# Interface mutations in a nanobody against a DUF2283 protein

The starting design is a 115-residue nanobody (VHH) modelled against a DUF2283 domain-containing protein from Adhaeribacter, possibly a single domain of it. All structures and binding effects here are computed, not measured, and may be mistaken.

Target sequence: MWVKYNPGWLVALLQEQLPDKVDTIEAAKQCTRGVWEKKNYIYFVSIKNPDLPGSEWQFKENLILEDADRGMVVLDILKDGRIGGIQFVSSEE

Starting design: QVQLQESGGGLVQAGGSLRLSCAVSGITSPPRRMYWYRQAPGKQRELVAIITRVESTGYADSAKGRFTISRDNTKNTVYLQMDNLKPEDTAVYYCNARGLLSSYWGQGTQVTVSS

In silico complex, binder last:
Amino acid sequence: MWVKYNPGWLVALLQEQLPDKVDTIEAAKQCTRGVWEKKNYIYFVSIKNPDLPGSEWQFKENLILEDADRGMVVLDILKDGRIGGIQFVSSEE
Amino acid sequence: QVQLQESGGGLVQAGGSLRLSCAVSGITSPPRRMYWYRQAPGKQRELVAIITRVESTGYADSAKGRFTISRDNTKNTVYLQMDNLKPEDTAVYYCNARGLLSSYWGQGTQVTVSS
């Protein structure tokens, strides 16, 4: 179920720690609706048939960040520059 | 039938080193992310290190500068090199493999650091 999400904390974190990642900062601003998978992962892009031809989910790389409140987080960056999802590493499943 | 098997734990004196291994079987491609966690008696399980499929790494503060995570994709194996071990590193160490929606845990390996 797609729910409203506020990416403000992530935008601020990226601006502080990785200001040169302009495209990623802009992508973070677009993370306003997502689907929670358990308590530790939210995705913002359909995960149907990941990495297969025709899928919106085409994985490119990870960015690993440390947030004072949320601990270590991992961004799944897609080939089209979108943020596919956020892993909250310290959260229990 | 994804399975994770940790090995390499044991008893070591403070200042010593250990290398943990986590062999992953039952998969057709390397896991997207691999983690090492540890749990000391009476404490919550805590992150030690992460390595991604593209070999980006992250470390908890307690591990930085002393521990190194690495992977060998030809063996589907992830390693944790632990140097300058301290008694406070005593814990059961678990590997965790995560796909996009899946999460698999090993059974753990005991690391005991004596003073």

Residues are numbered sequentially along each chain, not by an antibody scheme, and every mutation is in the binder. In CDR1, R32 and R33 form salt bridges with target D76, and R32 also pairs with target D51. Binder Y35, Y37, L47 and I50 cover the patch around target M72 and V89. In CDR3, L100 nestles among target Y41, I47, P50 and W57, while R98 and S103 reach target E93.

## Trial 1: S103D

S103, in CDR3, hydrogen-bonds to target E93. With S103D, predicted binding is essentially unchanged. The aspartate puts like charges close together, apparently at little cost, and the mutation is not kept.

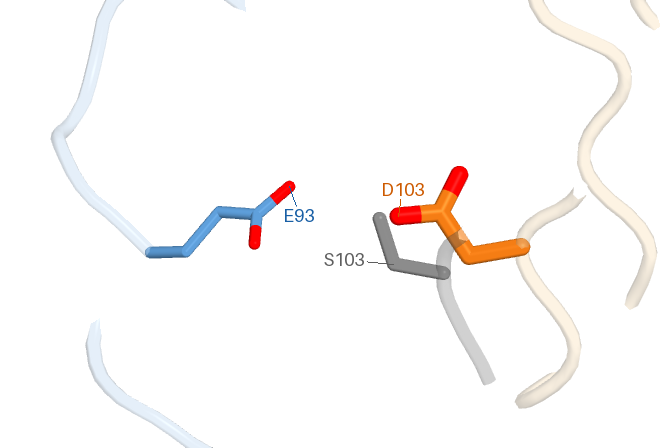
S103D beside target E93, with the old side chain gray, the new one orange and target residues blue. Dashes in these pictures mark polar contacts in a single prediction; the text counts only contacts that most of the models share.

## Trial 2: L101N

L101N replaces a CDR3 leucine resting against target E37 and I47. The variant ranks about level with the start, which is retained. Asparagine still meets target E37 but loses I47, suggesting that this hydrophobic contact is dispensable.

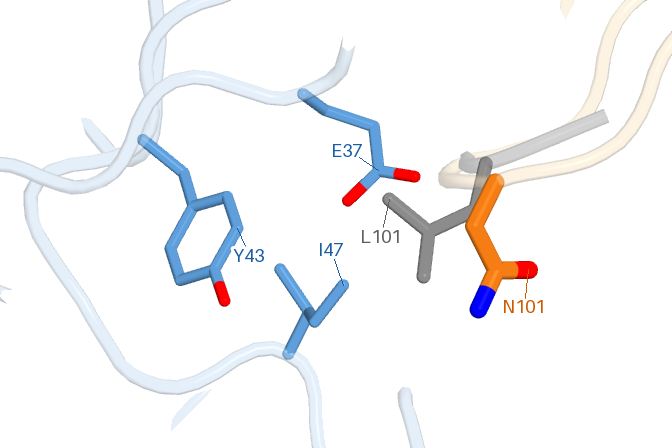
L101N with target E37, Y43 and I47.

## Trial 3: G58D

G58, in CDR2, only grazes target I64 and M72. G58D gives a far poorer predicted binder and is discarded. The variant cannot be placed reliably, so its contacts are unknown; a charged side chain may fit badly beside these nonpolar residues.

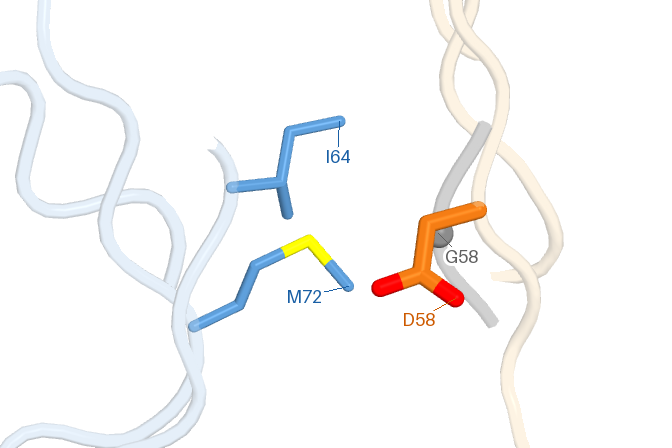
G58D with target I64 and M72.

## Trial 4: S103H

S103H exchanges the serine bonded to target E93 for histidine. The predicted effect is neutral, and serine stays. Histidine merely brushes the glutamate, implying that the hydrogen bond contributes little.

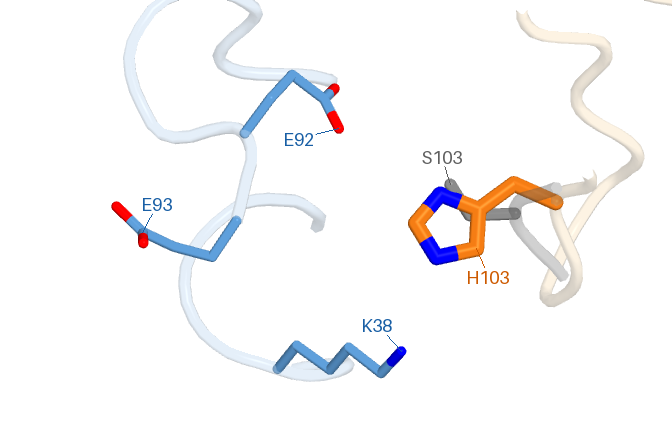
S103H with target K38, E92 and E93.

## Trial 5: S103K

S103K offers target E93 a positive charge in place of serine's hydroxyl. It ranks much the same and is not adopted. Lysine lies along target E93 but also near the like-charged K38, and binder R98 loses its salt bridge to E93, so gains and losses may cancel.

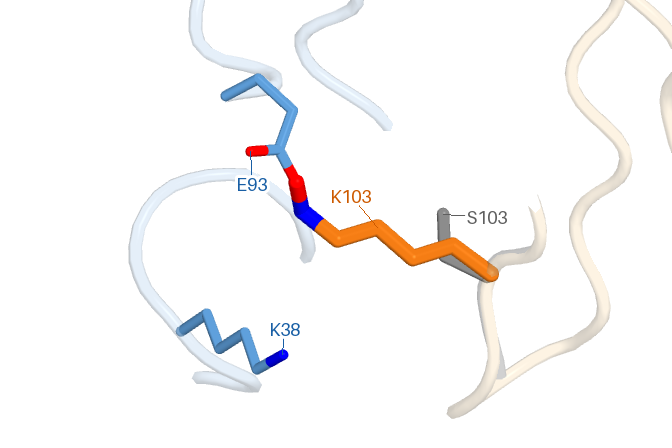
S103K with target K38 and E93.

## Trial 6: Y59L

Y59L removes a CDR2 aromatic ring in faint contact with target M72. Predicted binding hardly moves, and the starting design stands. Leucine's contact is just as faint, consistent with a peripheral position.

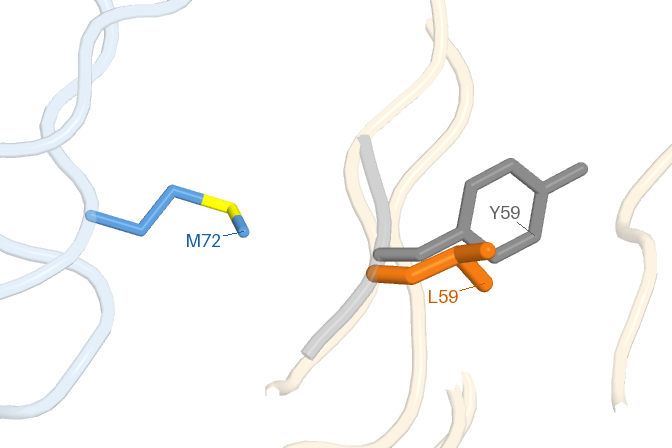
Y59L beside target M72.

## Trial 7: G58E

G58E places a longer acidic side chain where glycine skims target I64 and M72. This is predicted to diminish binding greatly and is dropped. As with aspartate, no dependable pose emerges, so extra reach does not seem to help.

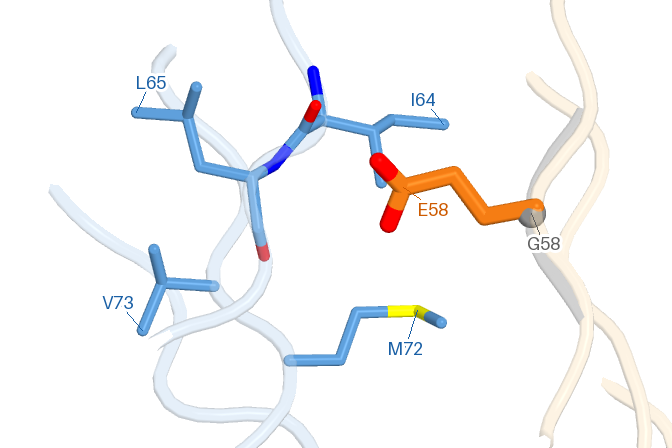
G58E laid onto the earlier design's pose, with target I64, L65, M72 and V73.

## Trial 8: R53A

R53A truncates a CDR2 arginine that lightly touches target D51 and F59. The ranking is about the same, so it is set aside. Alanine makes no lasting contact, suggesting that the arginine adds little here.

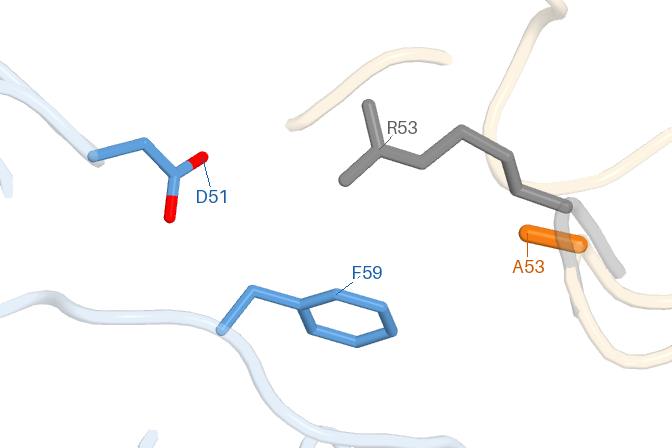
R53A with target D51 and F59.

## Trial 9: Y35L

Y35, in CDR1, leans on target V89. Y35L is predicted to bind much more tightly and becomes the best design so far. Leucine keeps the valine contact, while binder R33 settles against target Q87, binder V54 meets target F59, and framework W105 hydrogen-bonds to the backbone of target E93. Binder R98 and S103 lose their bonds to that glutamate. A smaller aliphatic side chain probably lets the surrounding surfaces fit better.

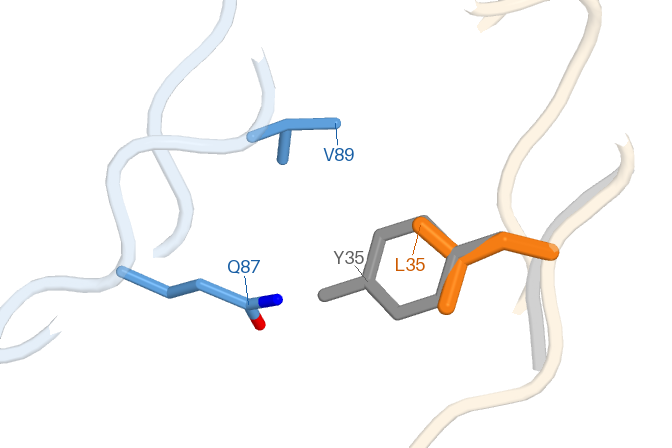
Y35L with target Q87 and V89.

## Trial 10: G58R

In the design carrying L35, G58R adds a long cation where glycine scarcely meets target I64 and M72. The predicted effect is strongly negative, and glycine is retained. Arginine contacts both residues and hydrogen-bonds to the I64 backbone, yet binder V54 leaves target F59. Since both charges fare badly, the likely problem is accommodating a side chain, or any charge, here.

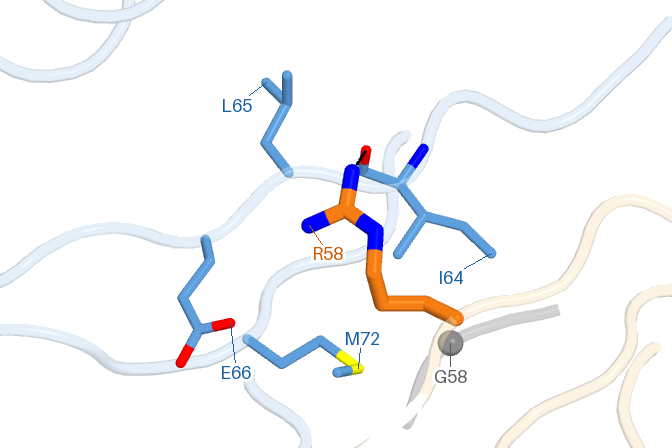
G58R with target I64, L65, E66 and M72.

## Trial 11: G58D

G58D is now tested alongside L35, again replacing the glycine near target I64 and M72. It ranks far worse than the best design so far and is rejected. Aspartate presses against target I64, and binder W105 loses its backbone hydrogen bond. The apparent preference for glycine thus holds in both backgrounds.

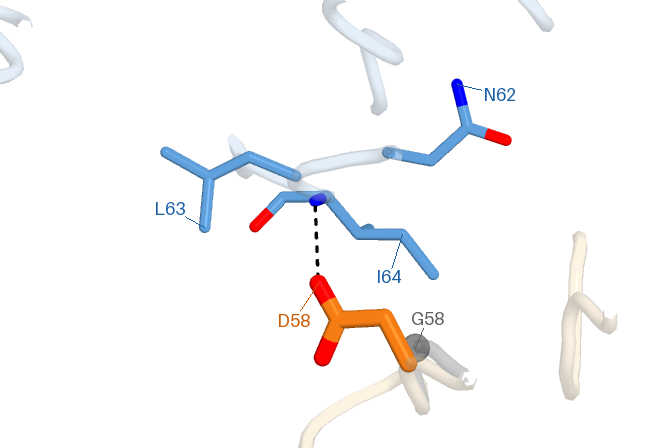
G58D with target N62, L63 and I64, the old binder laid onto the new pose.

## Trial 12: T57S

T57S removes a methyl group from a CDR2 residue that just reaches target I64. No real change in binding is predicted, and threonine remains. Serine makes the same marginal contact. Binder W105 detaches from target E93, so that contact is probably not essential.

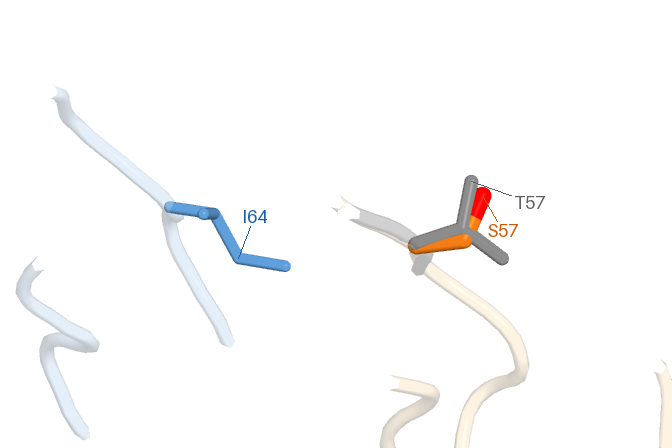
T57S beside target I64.

## Trial 13: R33Y

R33Y replaces the CDR1 arginine that lies against target V74, hydrogen-bonds to Q87 and forms a salt bridge with D76. The result is a poorer predicted binder, and arginine stays. Tyrosine still touches target V74 and Q87, but offers D76 only a neutral hydrogen bond and loses the bond to Q87. Arginine's charge and multiple donors seem better suited to this site.

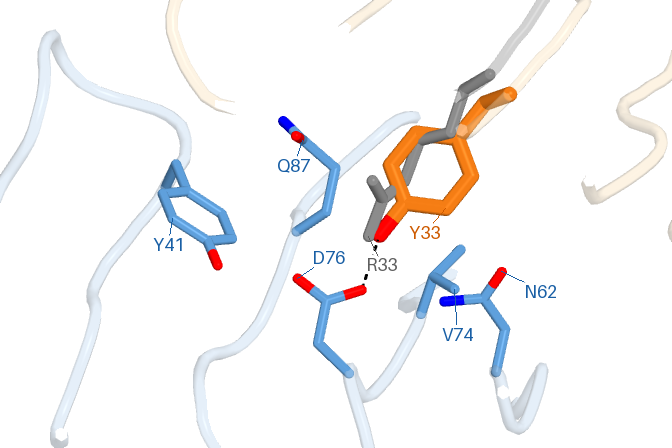
R33Y with target Y41, N62, V74, D76 and Q87.

## Trial 14: R53Q

In the best design so far, R53 forms a salt bridge with target D51 and rests on F59. R53Q is predicted to boost binding and is carried forward with L35. Glutamine keeps the F59 contact without the salt bridge, while binder V54 gains target N62 and binder K64 pairs with target E66. Given the neutral result for alanine earlier, the positive charge appears unnecessary, and the gain may come from these adjustments elsewhere.

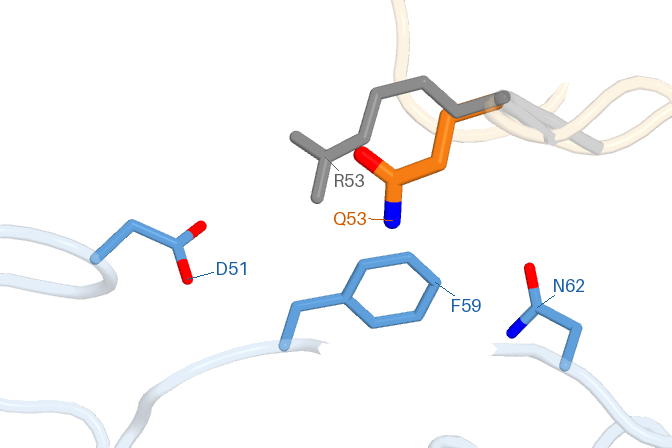
R53Q with target D51, F59 and N62.

## Trial 15: R98G

R98, in CDR3, now has only glancing contacts with target N40, Q87, F88 and V89. R98G ranks far worse and is not kept. Glycine has no stable contact, and binder R33 slips off target V74. These small changes do not explain so large a loss, though glycine may loosen the loop.

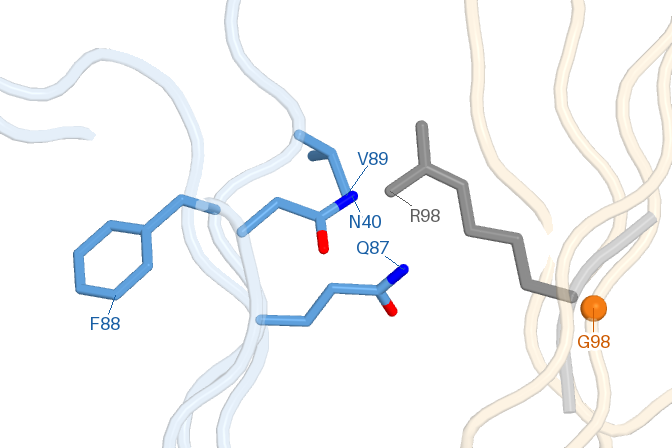
R98G with target N40, Q87, F88 and V89.

## Trial 16: V54D, S56W and R98G

Here R98G is combined with V54D and S56W in CDR2. Beforehand, V54 sits against target F59 and N62, S56 grazes target N62 and I64, and R98 skims the target around Q87. The combination is a better predicted binder and becomes the best design so far.

The pose shifts. Binder W56 lies on target I64, a plausible hydrophobic partner, while D54 makes no steady contact and G98 only brushes target Q87. Binder R33 and the backbone of R32 now hydrogen-bond to target N62, although binder Q53 leaves target F59. Because R98G alone ranks far worse, the CDR2 pair appears to compensate for it, but neither member can be credited separately.

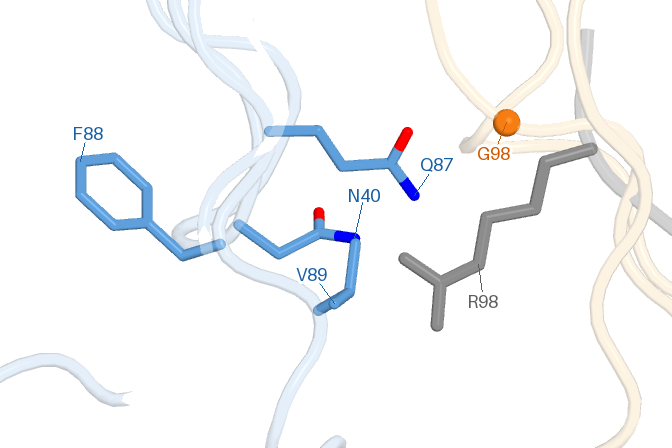
R98G in the triple mutant, with target N40, Q87, F88 and V89.

## Trial 17: S29G, L35V and G99L

S29G removes a CDR1 hydrogen bond to target D51, L35V shortens the side chain on target V89, and G99L enlarges a CDR3 residue whose backbone bonds to target Q87. This variant is predicted to bind much more weakly and is discarded. The pose moves, none of the new residues holds a contact, and binder R32 and R33 lose their bonds to target N62. Any of the three mutations could be responsible.

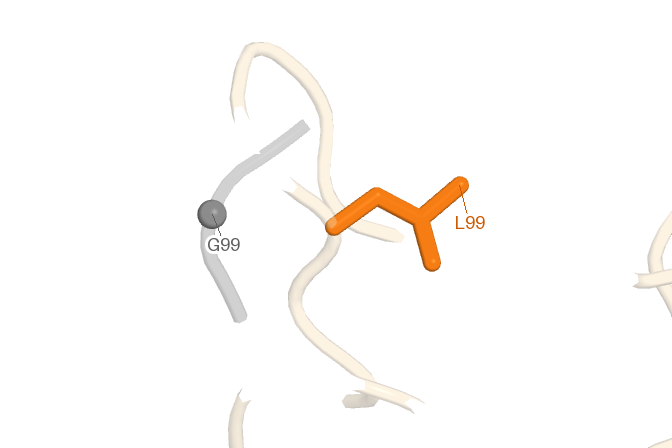
G99L, with the old binder laid onto the new pose and no target residue close enough to draw.

## The final design

The best design overall comes from trial 16 and carries Y35L, R53Q, V54D, S56W and R98G. It ranks far better than the start, and its interface is predicted with confidence.

Final sequence: QVQLQESGGGLVQAGGSLRLSCAVSGITSPPRRMLWYRQAPGKQRELVAIITQDEWTGYADSAKGRFTISRDNTKNTVYLQMDNLKPEDTAVYYCNAGGLLSSYWGQGTQVTVSS

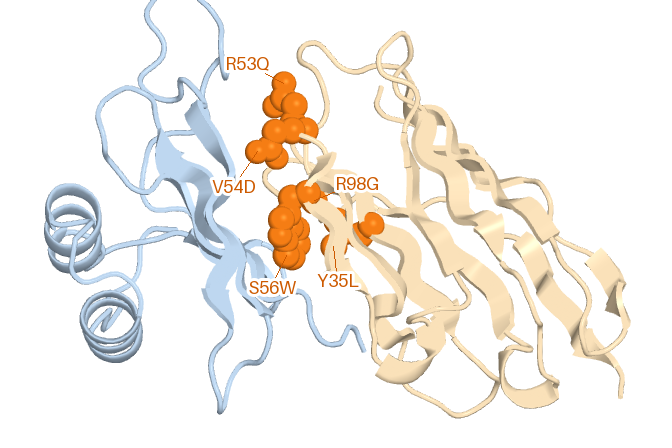
The final complex, with the target pale blue, the binder pale orange and side chains that differ from the start as orange spheres.

## What this target wants

The predictions favor arginine at binder position 33, pairing with target D76 and hydrogen-bonding to N62 and Q87, and leucine over tyrosine at 35, against target V89. Glutamine is preferred to arginine at 53. Other modelled contacts were never tested singly: binder S29 and R32 at target D51, binder Y37 and L47 at target V89, binder I50 at target M72, binder W56 at target I64, the binder G99 backbone at target Q87, and binder L100 in the hydrophobic pocket beside target W57.

Binder positions 57, 59, 101 and 103 tolerate the substitutions tried, without predicted benefit. The predictions argue against replacing G58 with a charged residue, exchanging R33 for tyrosine, combining S29G, L35V and G99L, or introducing R98G without the accompanying CDR2 mutations.